# Side-chain changes in a minibinder against an Acinetobacter phage tail protein

The target is a phage tail protein from Acinetobacter, or possibly one domain of it: MGYIVKLTDSGKYLIPDNEGLLTTTDSKEKAVEFGQIDDEESAKLTAHSFSGGMTTGVDFIIEKV

The starting design is a minibinder of 93 residues: SEAKRIFRKFIALFEEVGELMNQLKNAKKGSKRFKRLERQIERVIEQSEDLLEELKEVYEKARGDDRREARILIRVMKWVIAQQKEHLRKAVN

Predicted starting complex, target first:
Amino acid sequence: MGYIVKLTDSGKYLIPDNEGLLTTTDSKEKAVEFGQIDDEESAKLTAHSFSGGMTTGVDFIIEKV
Amino acid sequence: SEAKRIFRKFIALFEEVGELMNQLKNAKKGSKRFKRLERQIERVIEQSEDLLEELKEVYEKARGDDRREARILIRVMKWVIAQQKEHLRKAVN
Repeated sequence: MGYIVKLTDSGKYLIPDNEGLLTTTDSKEKAVEFGQIDDEESAKLTAHSFSGGMTTGVDFIIEKV
Repeated sequence: SEAKRIFRKFIALFEEVGELMNQLKNAKKGSKRFKRLERQIERVIEQSEDLLEELKEVYEKARGDDRREARILIRVMKWVIAQQKEHLRKAVN
């Protein structure tokens, strides 16, 4: 049981790339397999880090899976 | 837990990087202020890397739920630090 990050603007999910940076995918299945995070607070921090910090205003949804 | 204590310190550093990055975006590229902010961000990211190493030591000594917690937080901190470095690289270039 865990969480994945969905970007509301694009509907895409966060996953790590081969270099350990964060990128996006259309595939929920890949997000569950590779981008799953065990707790909600950590998922939110990850989402904010993708958008460049806490003050960017980028919208996301934390989906429980 | 000790892992959560380290993670709270990391969150504080993350907020500091975010504020410094906002200031960097408002500084004229090539100015002395821009270079000063760039070095400040690098130093805070280095502090975040030190916390990550500290958390890895906690993981190595931990067992059970504490070990699992540390492993999860290590993964997240690695991703966040990598993203901070990439955002700085893009802002500088």

Every structure and binding outcome here is computed rather than measured.

## 1. Position 79

The binder's Trp79, on helix 3, rests against the target's Pro16, Leu22, Ile37 and Thr46. What happens with phenylalanine in place of Trp79?

Predicted binding is far weaker, and no reliable bound arrangement emerges. The smaller ring probably cannot span this broad, mostly nonpolar patch. The starting design remains the incumbent, the best so far.

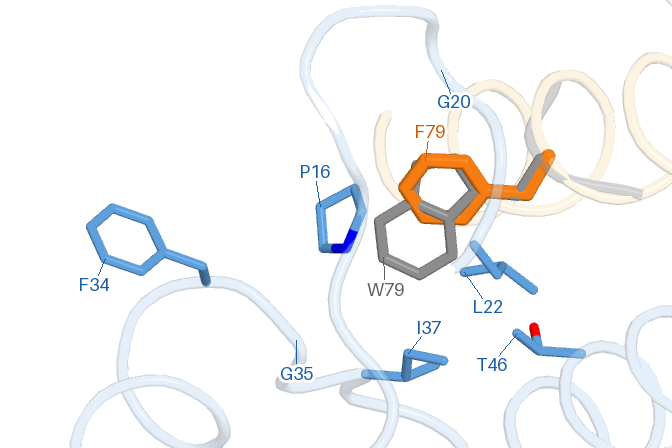
Phenylalanine (orange) in place of Trp79 (gray), with target residues in blue, including Pro16, Leu22, Ile37 and Thr46. Dashes in these pictures mark polar contacts in a single prediction; the text goes by what most predictions agree on, which may be fewer bonds.

## 2. Position 80

Next door, Val80 touches the target's Leu45 and Ser49. How does serine in place of Val80 fare?

It comes out behind in the prediction, with the binder's placement uncertain. A small hydroxyl side chain likely covers Leu45 less well than valine's methyl groups do.

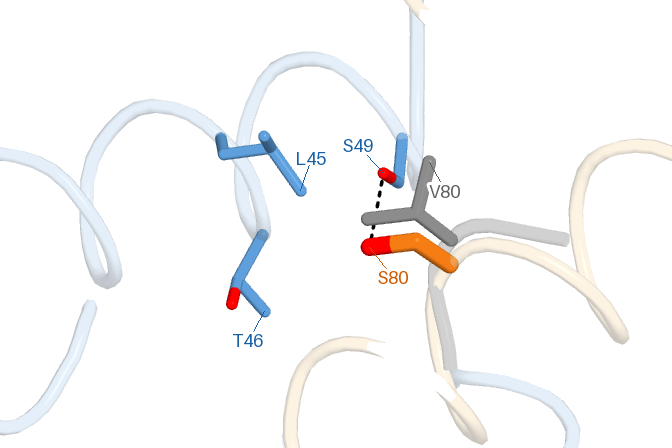
Serine in place of Val80, beside target Leu45, Thr46 and Ser49.

## 3. Position 72

Ile72, on helix 3, leans on the target's Asp38. What does valine in place of Ile72 do?

Predicted affinity is about the same, and the incumbent stays. Valine still reaches Asp38, so isoleucine's extra carbon seems to add little.

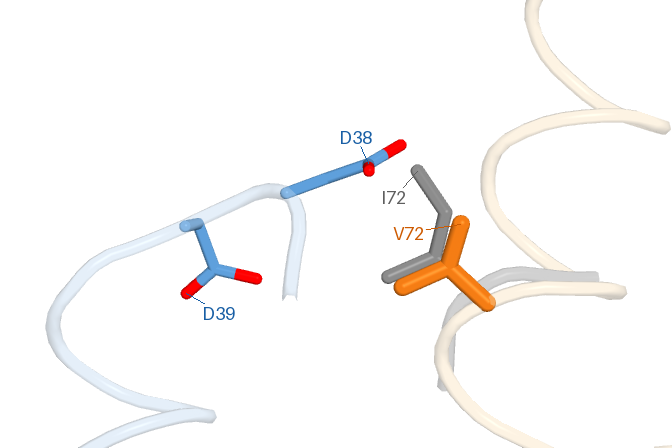
Valine in place of Ile72, near target Asp38 and Asp39.

## 4. Positions 14 and 68

Phe14, on helix 1, contacts the target's Leu45, His48, Ser49, Gly53 and Met54, while Arg68, on helix 3, has no consistent target partner. What follows from isoleucine in place of Phe14 together with histidine in place of Arg68?

Computed binding goes down sharply, leaving no dependable model of the complex. Losing the well-surrounded ring is the likelier cause, but this trial cannot separate the changes.

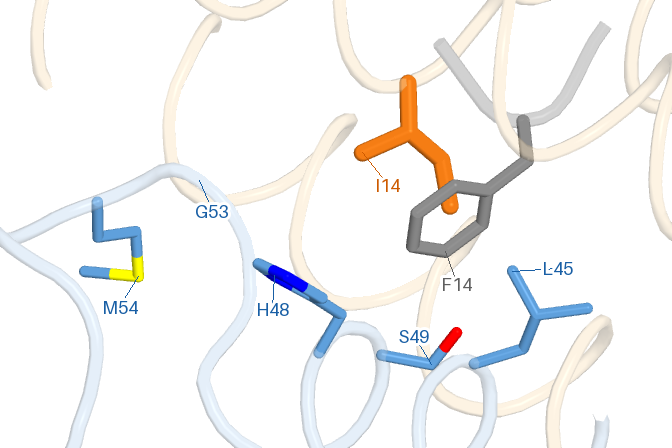
Isoleucine in place of Phe14, among target Leu45, His48, Ser49, Gly53 and Met54.

## 5. Position 14

What about aspartate in place of Phe14 alone, facing that same patch?

Predicted affinity is much lower, and the binder finds no settled position. Aspartate is short and charged, probably a poor match for a surface that accommodates a broad, neutral ring.

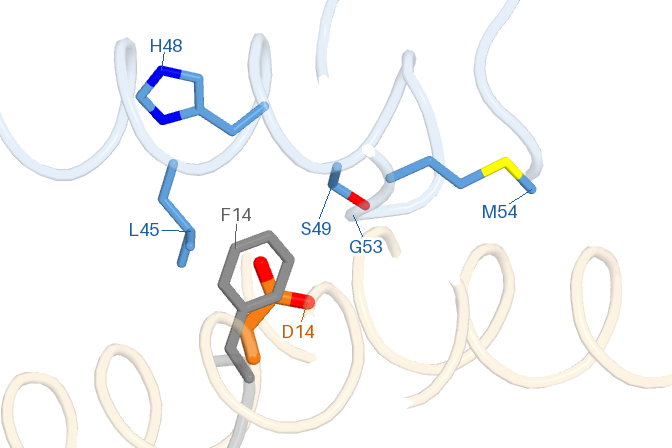
Aspartate in place of Phe14, among target Leu45, His48, Ser49, Gly53 and Met54.

## 6. Position 75

Arg75, on helix 3, hydrogen bonds to the target backbone at Phe34 and Gln36. How does tyrosine in place of Arg75 compare?

It comes out far behind in the prediction, without a trustworthy pose. Arginine offers backbone carbonyls several hydrogen bond donors on a flexible arm, which a rigid ring with one hydroxyl presumably cannot imitate.

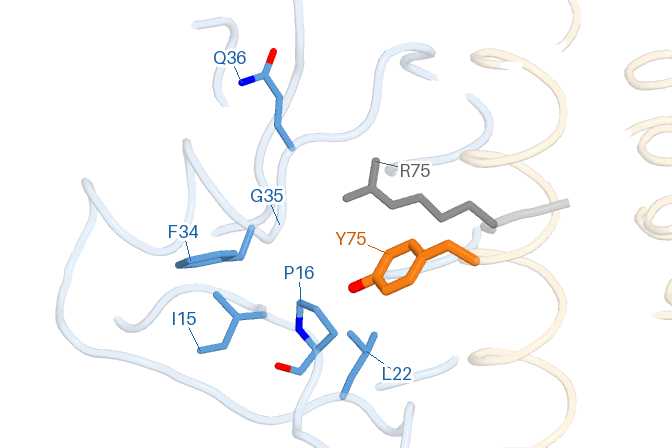
Tyrosine in place of Arg75, with target residues including Phe34, Gly35 and Gln36.

## 7. Position 4

Lys4, on helix 1, makes no lasting contact with the target. What comes of arginine in place of Lys4?

Computed binding goes up, and this variant becomes the incumbent. Arg4 forms salt bridges with the target's Asp39 and Glu41. Along the same helix, Phe7 now touches target Glu41, Arg8 makes a salt bridge to it, and Ile11 meets target Leu45. Arginine's longer reach and broader charged tip may draw this end of the helix against the acidic patch.

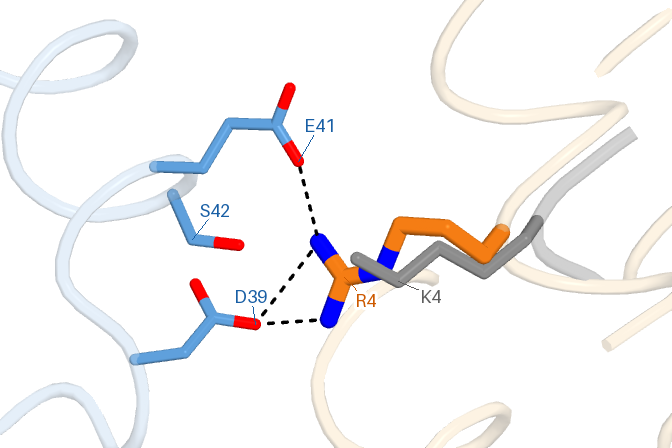
Arginine in place of Lys4, near target Asp39, Glu41 and Ser42.

## 8. Positions 15 and 82

Glu15, on helix 1, lies against the target's Met54, and Ala82, on helix 3, just grazes target Gly20 and Leu21. What happens with tyrosine in place of Glu15 and phenylalanine in place of Ala82?

Against the new incumbent, predicted binding is much weaker. The complex is poorly defined; either large ring could be crowding the interface.

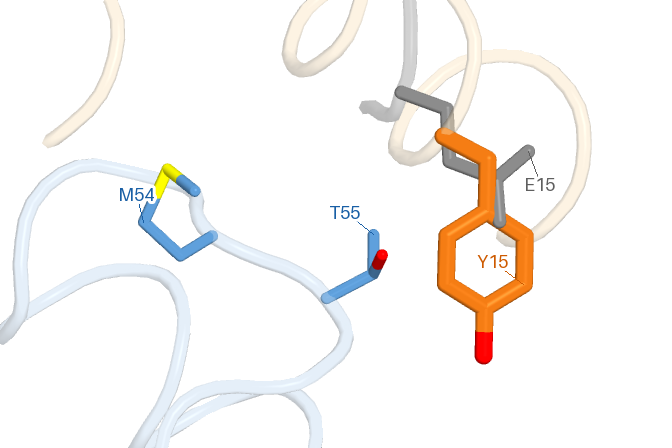
Tyrosine in place of Glu15, beside target Met54 and Thr55.

## 9. Position 82

With the binder's Glu15 left alone, what does tyrosine in place of Ala82 do at that light contact with target Gly20 and Leu21?

Computed binding goes down steeply, and no clear docking remains. There may be too little room for an aromatic ring here, which would also fit the preceding trial.

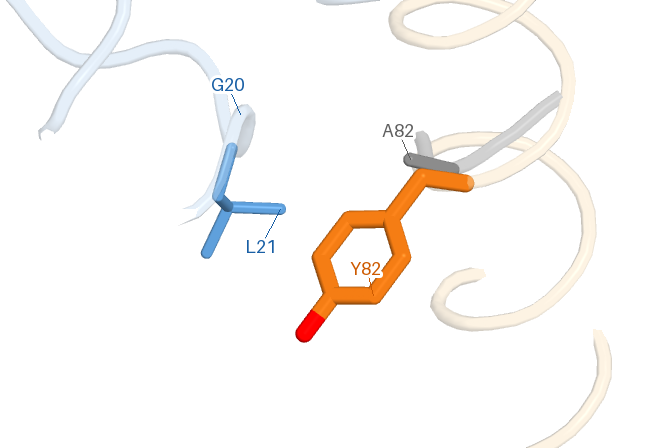
Tyrosine in place of Ala82, beside target Gly20 and Leu21.

## 10. Position 83

Gln83, on helix 3, sits against the target's Leu21, Leu22 and Ser49 and hydrogen bonds to the Leu22 backbone. How does isoleucine in place of Gln83 fare among these leucines?

Predicted affinity is far lower, with the binding geometry unresolved. Isoleucine's side chain cannot make that hydrogen bond, and its branched shape may also fit badly.

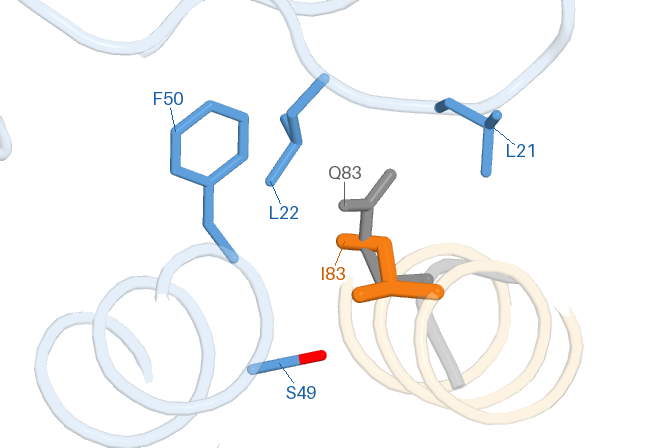
Isoleucine in place of Gln83, among target Leu21, Leu22, Ser49 and Phe50.

## 11. Positions 10 and 15

On helix 1, Phe10 touches target Leu45 and Glu15 touches target Met54. What results from alanine in place of Phe10 plus leucine in place of Glu15?

The pair comes out well behind in the prediction and yields no convincing complex. Uncovering Leu45 could explain it, though both trials that alter the binder's Glu15 fare poorly, and neither change is tested alone.

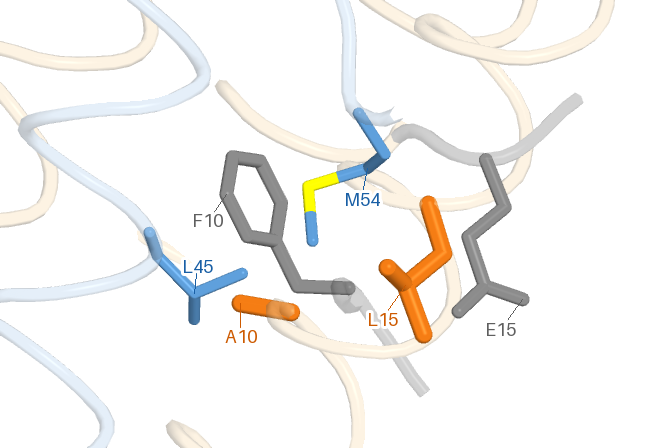
Alanine in place of Phe10 and leucine in place of Glu15, with target Leu45 and Met54.

## 12. Position 76

Val76, on helix 3, rests on the target's Ser42. What is the effect of histidine in place of Val76?

Predicted binding is far weaker, and the binder cannot be placed with confidence. The larger, polar ring probably overfills a space suited to valine.

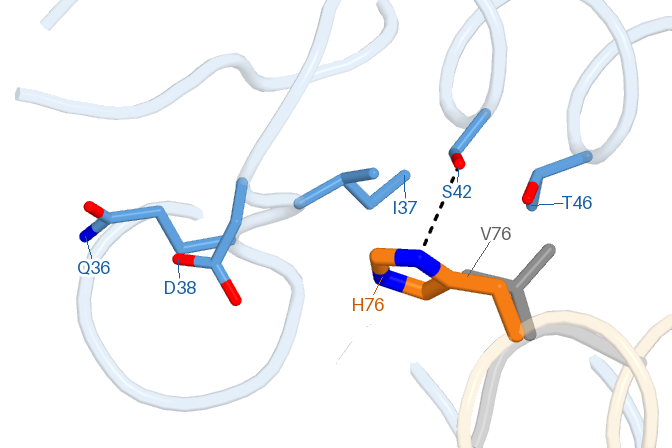
Histidine in place of Val76, with target residues including Ile37, Ser42 and Thr46.

## 13. Position 87

His87, on helix 3, hydrogen bonds to the target backbone at Ser49 and Phe50 and lies against Gly52 there. Where does threonine in place of His87 leave the design?

Computed binding goes down a long way, with no reliable pose. Threonine can form hydrogen bonds too, but is likely too short to reach these partners.

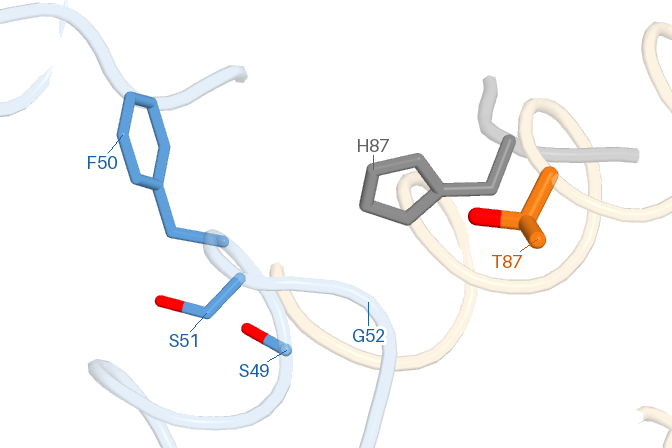
Threonine in place of His87, near target Ser49, Phe50, Ser51 and Gly52.

## 14. Position 14

The incumbent's Phe14 still contacts target Leu45, His48, Ser49, Gly53 and Met54. How does histidine in place of Phe14 compare?

Predicted affinity is lower, though the drop is milder than with aspartate. His14 keeps Leu45, His48 and Ser49 but loses Gly53 and Met54, and the binder's Glu15 also leaves Met54. A smaller, more polar flat ring seems to do part of phenylalanine's job.

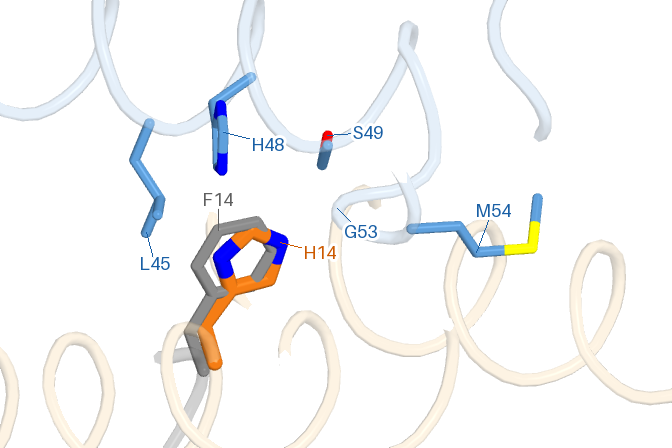
Histidine in place of Phe14, among target Leu45, His48, Ser49, Gly53 and Met54.

## 15. Position 7

Phe7, on helix 1, lies across the target's Glu41, Ser42 and Leu45. What happens with tryptophan in place of Phe7?

The variant comes out far behind in the prediction, its orientation on the target uncertain. The double ring may be too bulky for helix 1 to sit close.

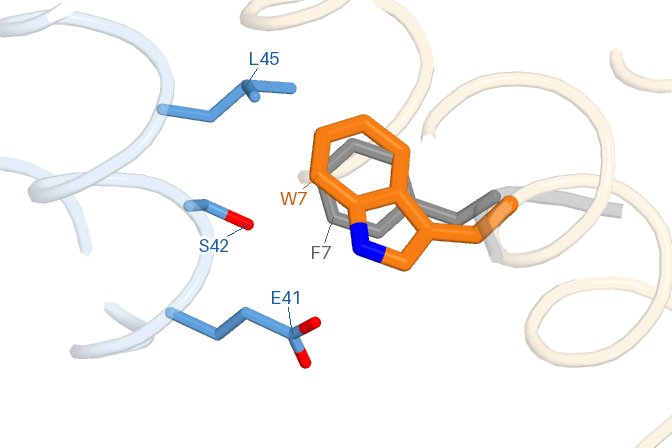
Tryptophan in place of Phe7, beside target Glu41, Ser42 and Leu45.

## 16. Position 14

What does glutamine in place of Phe14 do on the target patch running from Leu45 to Met54?

Predicted binding is much weaker. Gln14 retains only Leu45, while the binder's Ile11 loses Leu45 and its Glu15 loses Met54. A flexible polar chain apparently cannot replace the ring, which may also steady neighbouring contacts.

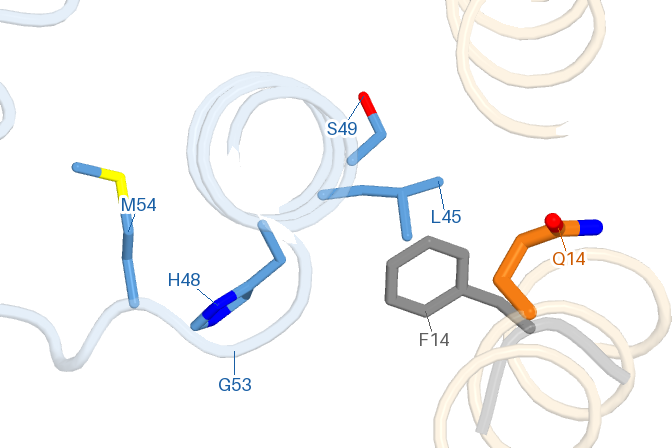
Glutamine in place of Phe14, among target Leu45, His48, Ser49, Gly53 and Met54.

## 17. Position 17

Val17, farther along helix 1, has no regular contact with the target. What follows from phenylalanine in place of Val17?

Predicted affinity is higher, and Phe17 joins Arg4 in the incumbent. The ring only brushes target Gly52, and the binder's Gln83 loses its contact with target Leu21, so the contacts do not explain the gain.

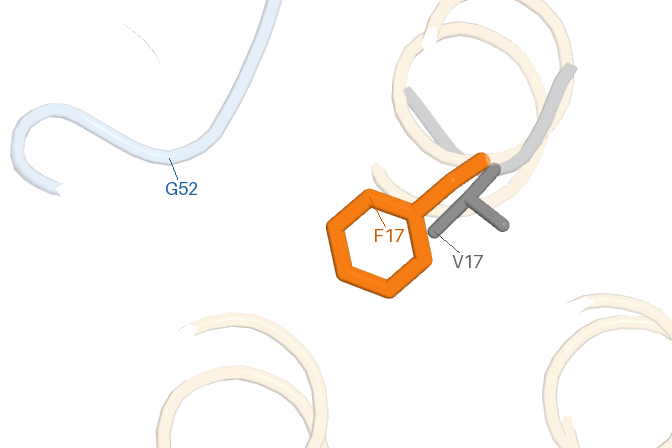
Phenylalanine in place of Val17, near target Gly52.

## 18. Positions 72 and 86

On helix 3, Ile72 touches target Asp38 and Glu86 touches target Leu21. What comes of serine in place of Ile72 with histidine in place of Glu86?

Computed binding goes up greatly, and both changes are kept. Ser72 stays against Asp38 and adds a hydrogen bond to it, His86 rests on Leu21, and the binder's Gln83 regains Leu21. A hydroxyl plausibly suits the carboxylate better than isoleucine or valine does, and histidine may cover leucine better than glutamate, but neither change can be credited alone.

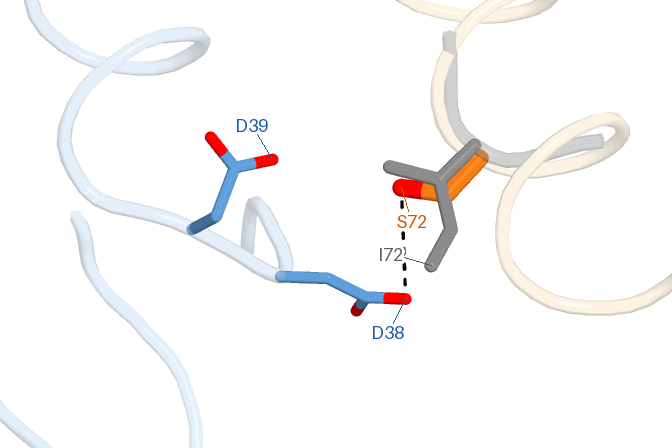
Serine in place of Ile72, near target Asp38 and Asp39.

## What the target asks of a binder

The best design overall carries Arg4, Phe17, Ser72 and His86, with predicted binding far stronger than at the start: SEARRIFRKFIALFEEFGELMNQLKNAKKGSKRFKRLERQIERVIEQSEDLLEELKEVYEKARGDDRREARSLIRVMKWVIAQQKHHLRKAVN

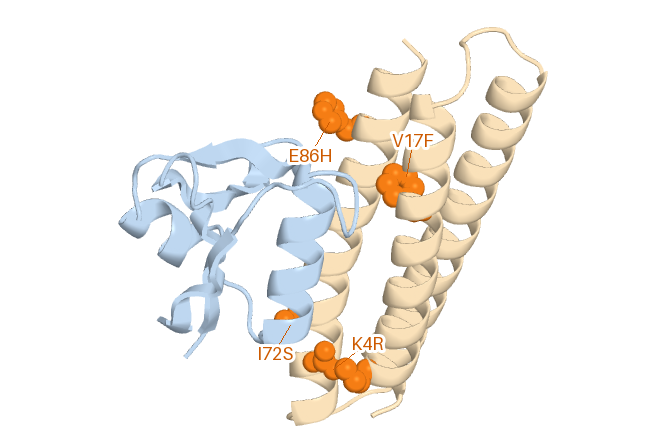
The final complex, with the target pale blue, the binder pale orange and side chains that differ from the start as orange spheres.

The predictions favor a nonpolar centre with closely matched side chains: on the binder, a broad tryptophan at 79, phenylalanines at 7 and 14, and compact valines at 76 and 80, with Phe10 and Ile11 also covering target Leu45.

Around that centre, they favor polar groups that reach their partners. The binder's Arg75, Gln83 and His87 hydrogen bond to the target backbone, while its Arg4 and Arg8 meet the acidic patch of target Asp39 and Glu41. Binder Ser72 and His86 are favored as a pair, and Phe17 for reasons that remain unclear.

The predictions argue against bulkier rings at binder positions 7, 76 and 82, smaller or more polar side chains at 14, 79 and 80, and replacements that give up the backbone hydrogen bonds.